# Fitting a three-helix minibinder to a carboxymuconolactone decarboxylase

The site on this bacterial carboxymuconolactone decarboxylase posed a problem of mixed chemistry. Aromatic and aliphatic side chains, which like to be covered, lay among amides, acids and lysines, which need polar partners when water is pushed away. An 89-residue binder had to accommodate both.

Target: MEKENRLERGYKKLQEIDGKAGEEVKNSLSDICPDLVKYMIEYSFGDIYSRNGLDLFSPDLVKFIVYGQADIMTRNNLSKNYRKIATIAALTALGNAKPQLKFHIGAGLNIGVTADEIKEIMLLMTVYSGFPSAINGVNALKEVLDERK

Starting binder: NMTDKEILKEIHDYNKVTFDWLIDQGLVEKVRGEQFVERLYDAIEIVIKFLREGREEEMEKFVDAFAEYVETGDLTKESFQKFLDKVLN

Predicted starting complex, target first:
């Protein structure tokens, strides 16, 4: 019991909070995307729910950053261009992370995502995220292009 | 497909943008934030090697120890080297 790992702790907390409903969600996802279920249990139930608040340097957040950046970013099931397109779309839809959006627009251009493709992403965002987010995305693209001359 | 070196550079540059922004907002102290970004680069490089070699148990122990190391607040290159000597040997 003293060396309870993060996964075991997450399962215990899941049972305490959600009971049978939590088990049904876990079981329904585990066949299709077991890595997502693992992160959900480890991050949400084992580490975050056991805390009263969030500290940027807390062990739980540090572990999440390291696992997320090391594991997720090295996966190859989504090509680098498609992953970059998905990242630009997600950050545009969030609308509150302009430095991060500009970083990824630049990184996308560096690996061959075209400015025209990024414009298409922004047009798509009018449908899914609304015009304010799309306009902010276009302005971020314009800034990156202007900085590159 | 990106190489591990290219992925690590993108991770590092992204973290620097993010933490520079947090420092500018007054949410993270400058020295601590800058040192943390550098130690993240160092730690993630090691974790990627464990991932590629399939050494999951060693990776989990390393990440747990790294999180405790970060909590000490002493994130200099010298303290990190001492941490590595302790954990990897």
């Amino acid at each position: 019991m003293e060396k309870e790992n993060r996964l075991e702790r997450g399962y215990k907390k899941l049972q305490e909070i959600d009971g049978k409903a939590g088990e049904e969600v876990k079981n329904s996802l585990s066949d299709i995307c077991p890595d997502l279920v693992k992160y959900m249990i480890e991050y949400s139930f084992g580490d975050i729910y056991s805390r009263n608040g969030l500290d940027l340097f807390s062990p739980d957040l540090v572990k999440f950053i390291v696992y997320g950046q090391a594991d997720i970013m090295t996966r190859n099931n989504l090509s680098k261009n498609y992953r970059k397109i998905a990242t630009i779309a997600a950050l545009t839809a969030l609308g509150n992370a302009k430095p991060q959006l500009k970083f990824h627009i630049g990184a996308g251009l560096n690996i061959g995502v075209t400015a025209d493709e990024i414009k298409e992403i922004m047009l798509l965002m009018t449908v899914y995220s609304g015009f304010p987010s799309a306009i902010n995305g276009v302005n971020a693209l314009k800034e990156v292009l202007d900085e590159r001359k | 497909n990106m190489t591990d070196k290219e992925i690590l550079k993108e991770i590092h540059d992204y973290n620097k943008v993010t933490f520079d922004w947090l420092i500018d907002q007054g949410l993270v102290e400058k020295v601590r934030g800058e040192q943390f970004v550098e130690r993240l680069y160092d730690a993630i490089e090691i974790v990627i090697k464990f991932l590629r070699e399939g050494r999951e148990e060693e990776m989990e122990k390393f990440v747990d120890a790294f999180a405790e190391y970060v909590e000490t607040g002493d994130l200099t290159k010298e303290s990190f080297q001492k941490f590595l000597d302790k954990v990897l040997n």

All structures and changes in binding came from computation, and none from measurement. A script chose the mutations, always in the binder, and each variant was built on and compared with the incumbent, the best design up to that point.

## Helix 1 and the far end of helix 3

The first variant, D13Y with N15H, brought a large predicted loss. In helix 1, D13 had rested against the target's F103, and N15 had hydrogen-bonded to its Q69. The variant could not be placed reliably, so disruption of that bond by the bulkier histidine was only one possible cause.

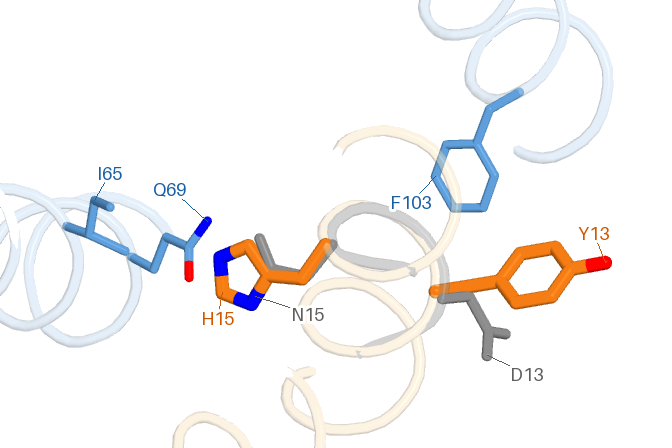
D13Y and N15H are laid onto the earlier design's pose near target I65, Q69 and F103, with old side chains gray, new ones orange and target residues blue. Each close-up shows one of several predicted models, with close polar atoms joined by dashes; the text follows the consensus of the predictions, so the two can differ.

Y14F with A67L was disfavored by the calculation, and its binding geometry was uncertain. Y14 had touched target Q100, F103 and H104, while A67, in helix 3, had nestled against target P59, V62 and K63. Either removing the hydroxyl or crowding the alanine's space might have been responsible.

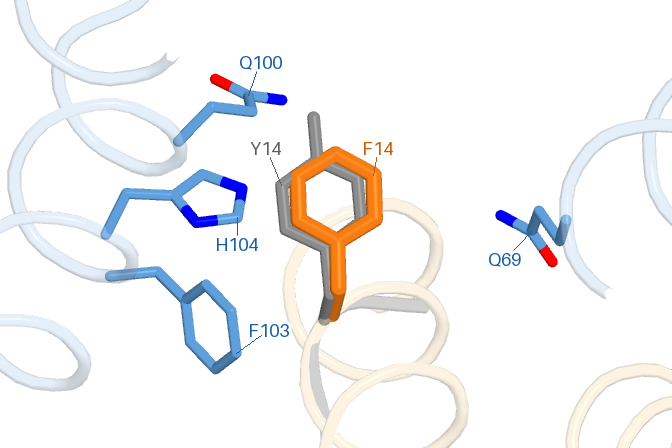
Y14F is shown with target Q69, Q100, F103 and H104.

Predicted affinity increased with L27K and E71L, and this variant became the incumbent. Loop position 27 had no lasting target contact before or after. In helix 3, leucine took over glutamate's contact with target P59, plausibly a better match for the nonpolar proline ring. The binder's W21 also reached target Q100.

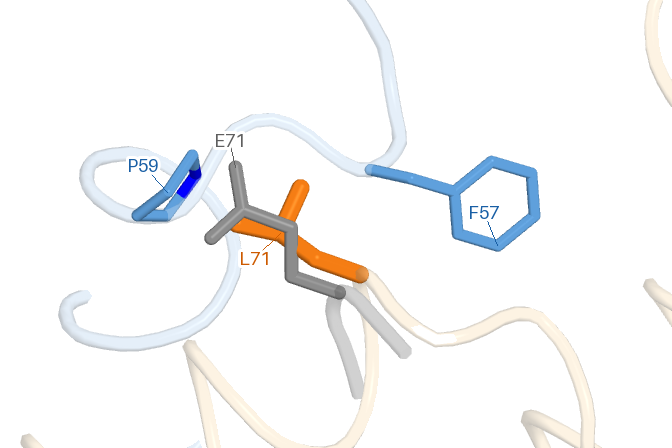
E71L is shown with target F57 and P59.

N1K with L22K was predicted to be severely damaging. At the binder's tip, K1 settled against target N76, which asparagine had only grazed. In helix 1, L22 had brushed target L56, whereas K22 lay against target Y49 and hydrogen-bonded to its backbone. These added contacts did not explain the loss.

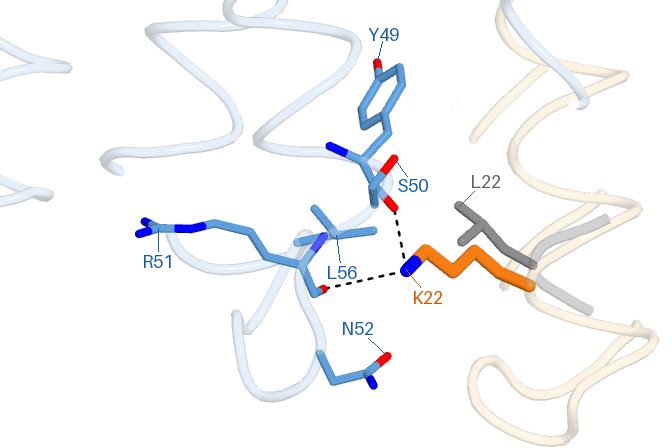
L22K is shown with target Y49, S50, R51, N52 and L56.

The calculation also went against I7M with L22A. In helix 1, I7 had spanned target M73 and T74, but methionine kept only M73. A22 made no lasting contact, and the binder's W21 left target Q100. Thinner nonpolar coverage was a plausible explanation.

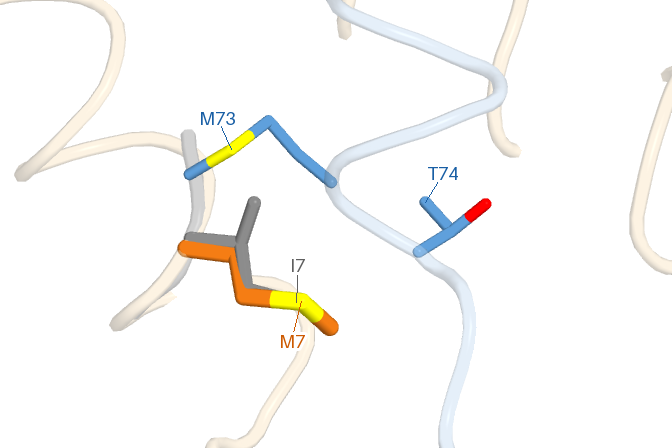
I7M is shown with target M73 and T74.

V17W with R32M lowered predicted affinity. In helix 2, methionine preserved arginine's contact with target F57. In helix 1, tryptophan kept valine's contact with target P99 but traded F103 for Q100. Nearby, the binder's E10, Y14 and W21 lost target F103, H104 and Q100, respectively, suggesting that the large ring disturbed its neighbors.

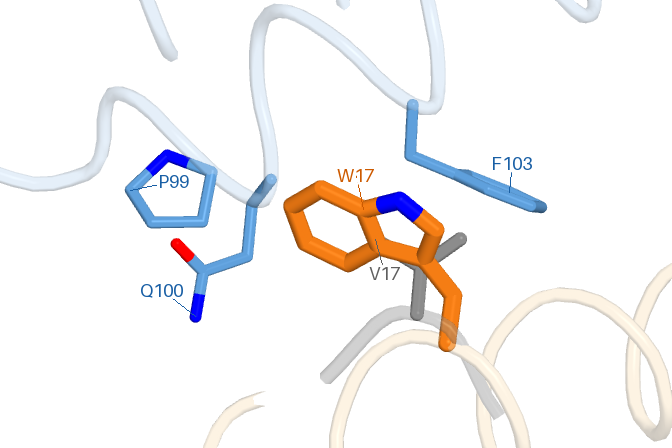
V17W is shown with target P99, Q100 and F103.

## Polar partners and the rim of the site

Y14E with M59Y was predicted to be advantageous and became the new incumbent. E14 gave up tyrosine's contact with target Q100, stayed against F103 and H104, and hydrogen-bonded to the histidine. In helix 3, Y59 retained methionine's contact with target Y67 and added a hydrogen bond to target D71. Both supplied suitable polar partners, so neither could take sole credit.

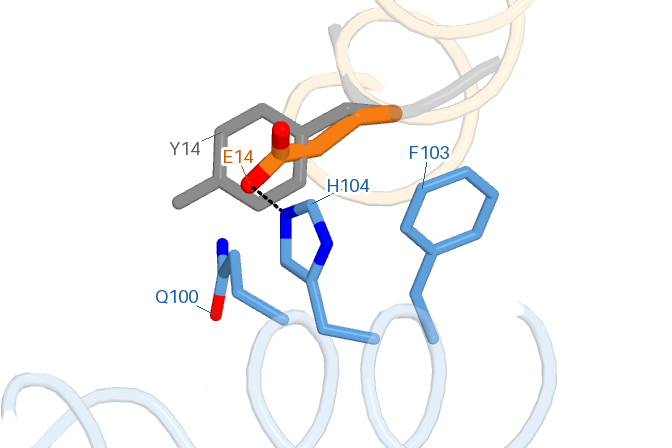
Y14E is shown with target Q100, F103 and H104.

A large predicted loss followed E10K with F66G, and no dependable pose emerged. In helix 1, E10 had touched target F103 and formed a salt bridge with target K84, which lysine would be expected to repel. In helix 3, glycine removed a ring that had covered target V62 and V66, and may have loosened the helix.

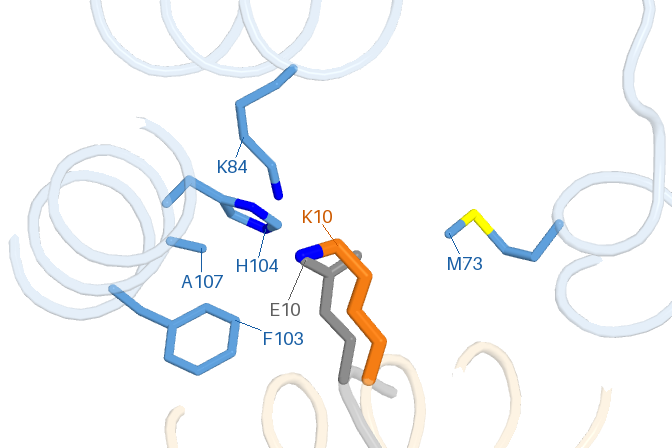
E10K is shown with target M73, K84, F103, H104 and A107.

M2Q with E68N left predicted affinity essentially unchanged, so the incumbent stayed. Near the binder's tip, glutamine lay against target K80 as methionine had. Position 68, in helix 3, only skimmed target P59 in either form, consistent with a permissive rim.

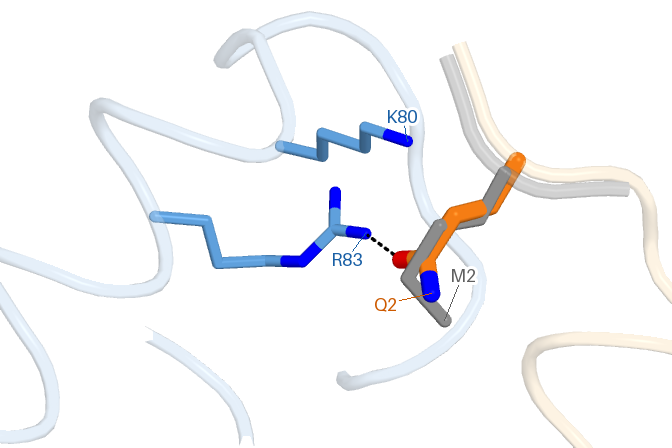
M2Q is shown with target K80 and R83.

V17M with K27I was strongly disfavored by the calculation. Methionine extended valine's contact with target P99 to Q100 and F103, but the binder's W21 lost both P99 and Q100. I27 lacked even lysine's faint touch on target L56. As with tryptophan, a larger residue at 17 may have displaced W21.

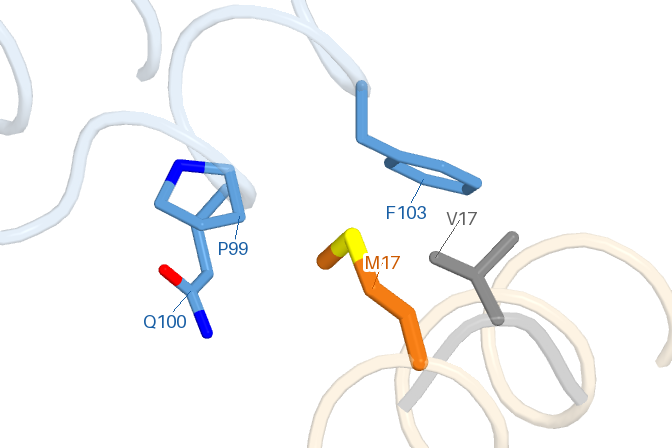
V17M is shown with target P99, Q100 and F103.

R32K with Y59K was predicted to be tolerated, without displacing the incumbent. K32 still leaned on target F57. K59 exchanged tyrosine's ring contacts and hydrogen bond for a salt bridge with target D71, which may have compensated.

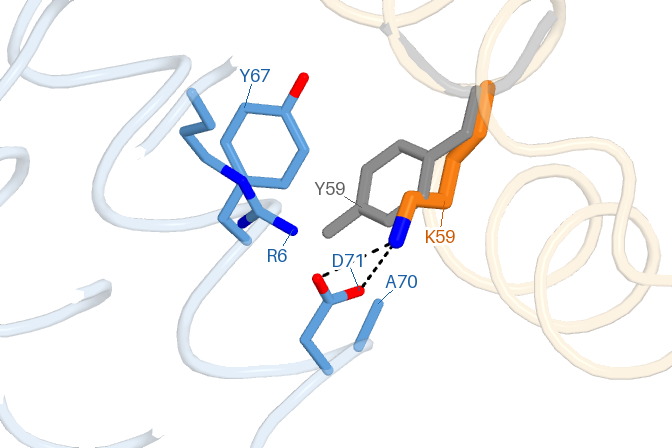
Y59K is shown with target R6, Y67, A70 and D71.

## The central target helix and its flanks

Predicted affinity decreased with E14A and F36Y. Alanine still touched target F103 but lost glutamate's contact and hydrogen bond with H104. In helix 2, Y36 kept phenylalanine's contacts with target F57 and V62, bringing a hydroxyl to a nonpolar patch. Either change could have been costly.

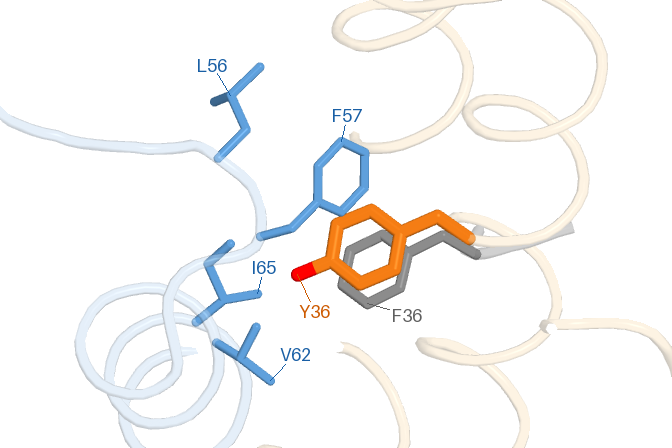
F36Y is shown with target L56, F57, V62 and I65.

E10F with A67I was predicted to be highly damaging, and the complex was too uncertain for its contacts to be read. Phenylalanine could not replace E10's salt bridge to target K84. Isoleucine, like leucine earlier, may have been too bulky beside target P59, V62 and K63.

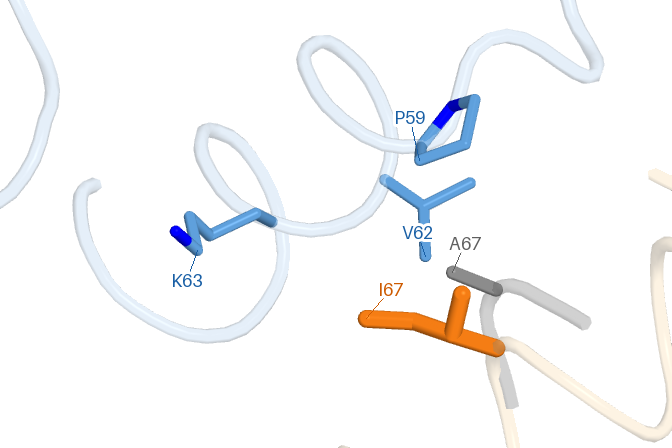
A67I is shown with target P59, V62 and K63.

The calculation was indifferent to I48V with E68R, and neither was kept. In helix 2, the shorter valine touched target A70 in place of T74, apparently an even exchange. R68 lost only glutamate's glancing contact with target P59.

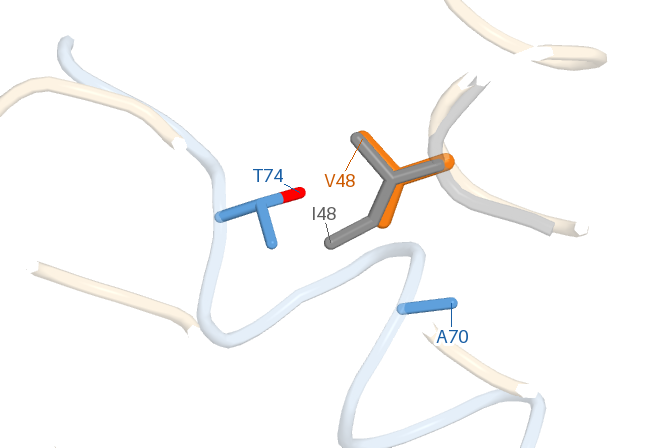
I48V is shown with target A70 and T74.

F19Y with I44Y produced a predicted gain and took over as incumbent. In helix 1, Y19 left phenylalanine's partner, target F57, and only brushed I65. In helix 2, Y44 kept isoleucine's contacts with target Q69 and A70, reached V66 and hydrogen-bonded to Q69. A ring with a polar tip seemed to suit this mixed surface, though its effect was not isolated. The gain came despite the binder's Y59 losing its hydrogen bond to target D71.

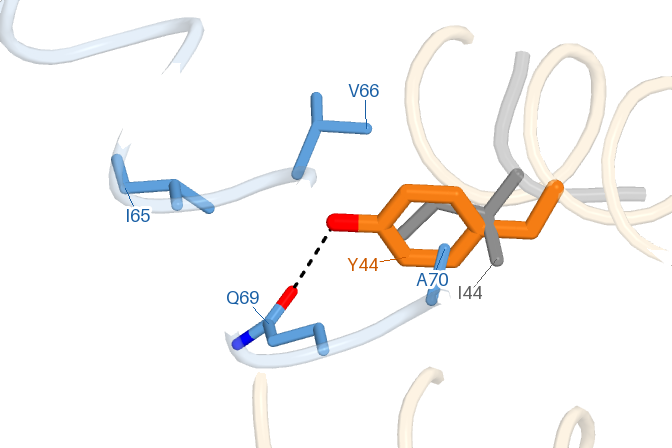
I44Y is shown with target I65, V66, Q69 and A70.

## Along helix 3

E56S with L71K was neutral in the calculation, and the incumbent stood. Serine gave up E56's salt bridge to target K38, while lysine maintained leucine's contact with target P59, perhaps through its aliphatic stem. Neither the bridge nor a wholly nonpolar residue at 71 appeared essential.

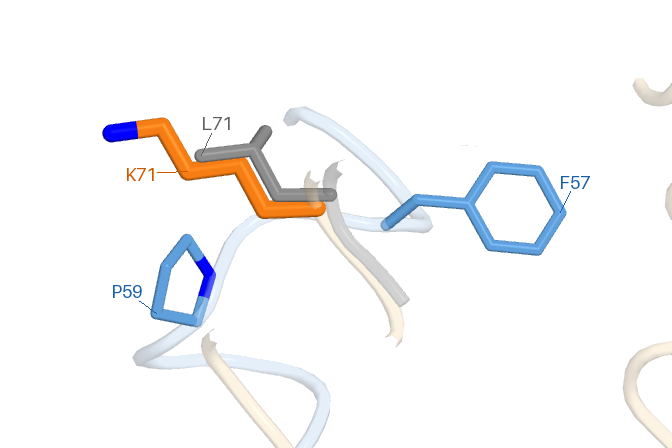
L71K is shown with target F57 and P59.

Predicted affinity fell sharply with Y59R and D64E. Arginine replaced tyrosine's contacts with target Y67 and D71 by a salt bridge to D71, but brought its charge close to target K38. E64 preserved aspartate's salt bridge with target K63 and also lay against that residue. Repulsion from K38 was a plausible contributor.

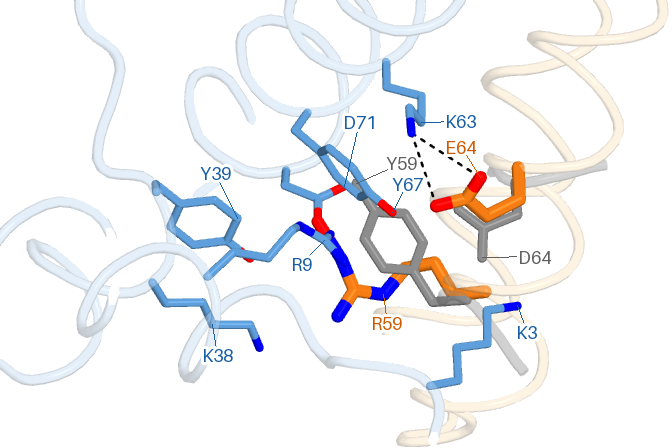
Y59R and D64E are shown with nearby target residues, including K38, K63, Y67 and D71.

Y59R with L71F gave a predicted loss as well. F71 touched target S58 in addition to leucine's partner, P59. R59 again bridged to target D71 while approaching K38. The recurrence cast suspicion on arginine, especially since the tolerated lysine had reached D71 without that close approach.

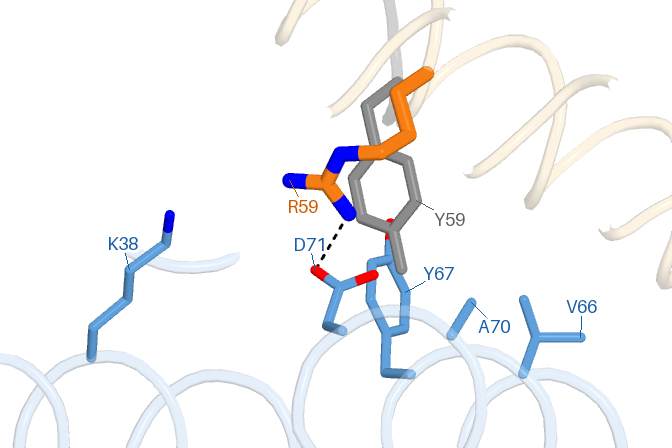
Y59R is shown with target K38, V66, Y67, A70 and D71.

## What this target asks of a binder

The best design carried Y14E, F19Y, L27K, I44Y, M59Y and E71L. It was predicted to bind far better than the starting design, with a confidently modelled interface.

Final binder: NMTDKEILKEIHDENKVTYDWLIDQGKVEKVRGEQFVERLYDAYEIVIKFLREGREEEYEKFVDAFAEYVLTGDLTKESFQKFLDKVLN

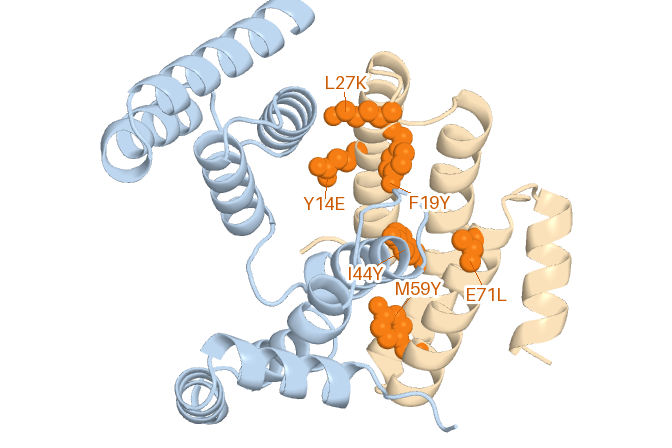
The whole final complex is shown with the target pale blue, the binder pale orange and side chains that differ from the start as orange spheres.

Because mutations came in pairs, lessons about single positions remained inferences. The predictions favored a nonpolar core, with binder F36, L40, V63, F66 and V70 covering the patch formed by target F57, V62, I65 and V66. They favored small residues in close quarters: alanine at binder position 67, and valine at 17, which left room for W21 on target P99 and Q100.

Around that core, the favored designs gave the target's polar groups partners. Binder E10 met target K84, E14 met H104, D64 met K63, and both N15 and Y44 met Q69. Tyrosine or lysine suited binder position 59, beside target D71, and leucine or lysine suited 71, against target P59. Binder positions 2, 48, 56 and 68 accepted the substitutions tried.

The calculations argued against enlarging binder positions 17 or 67, replacing the acid at 10 or L22, stripping the ring from 66, and placing arginine at 59 near target K38. Extra contacts alone did not ensure a predicted gain, particularly when neighboring residues lost theirs.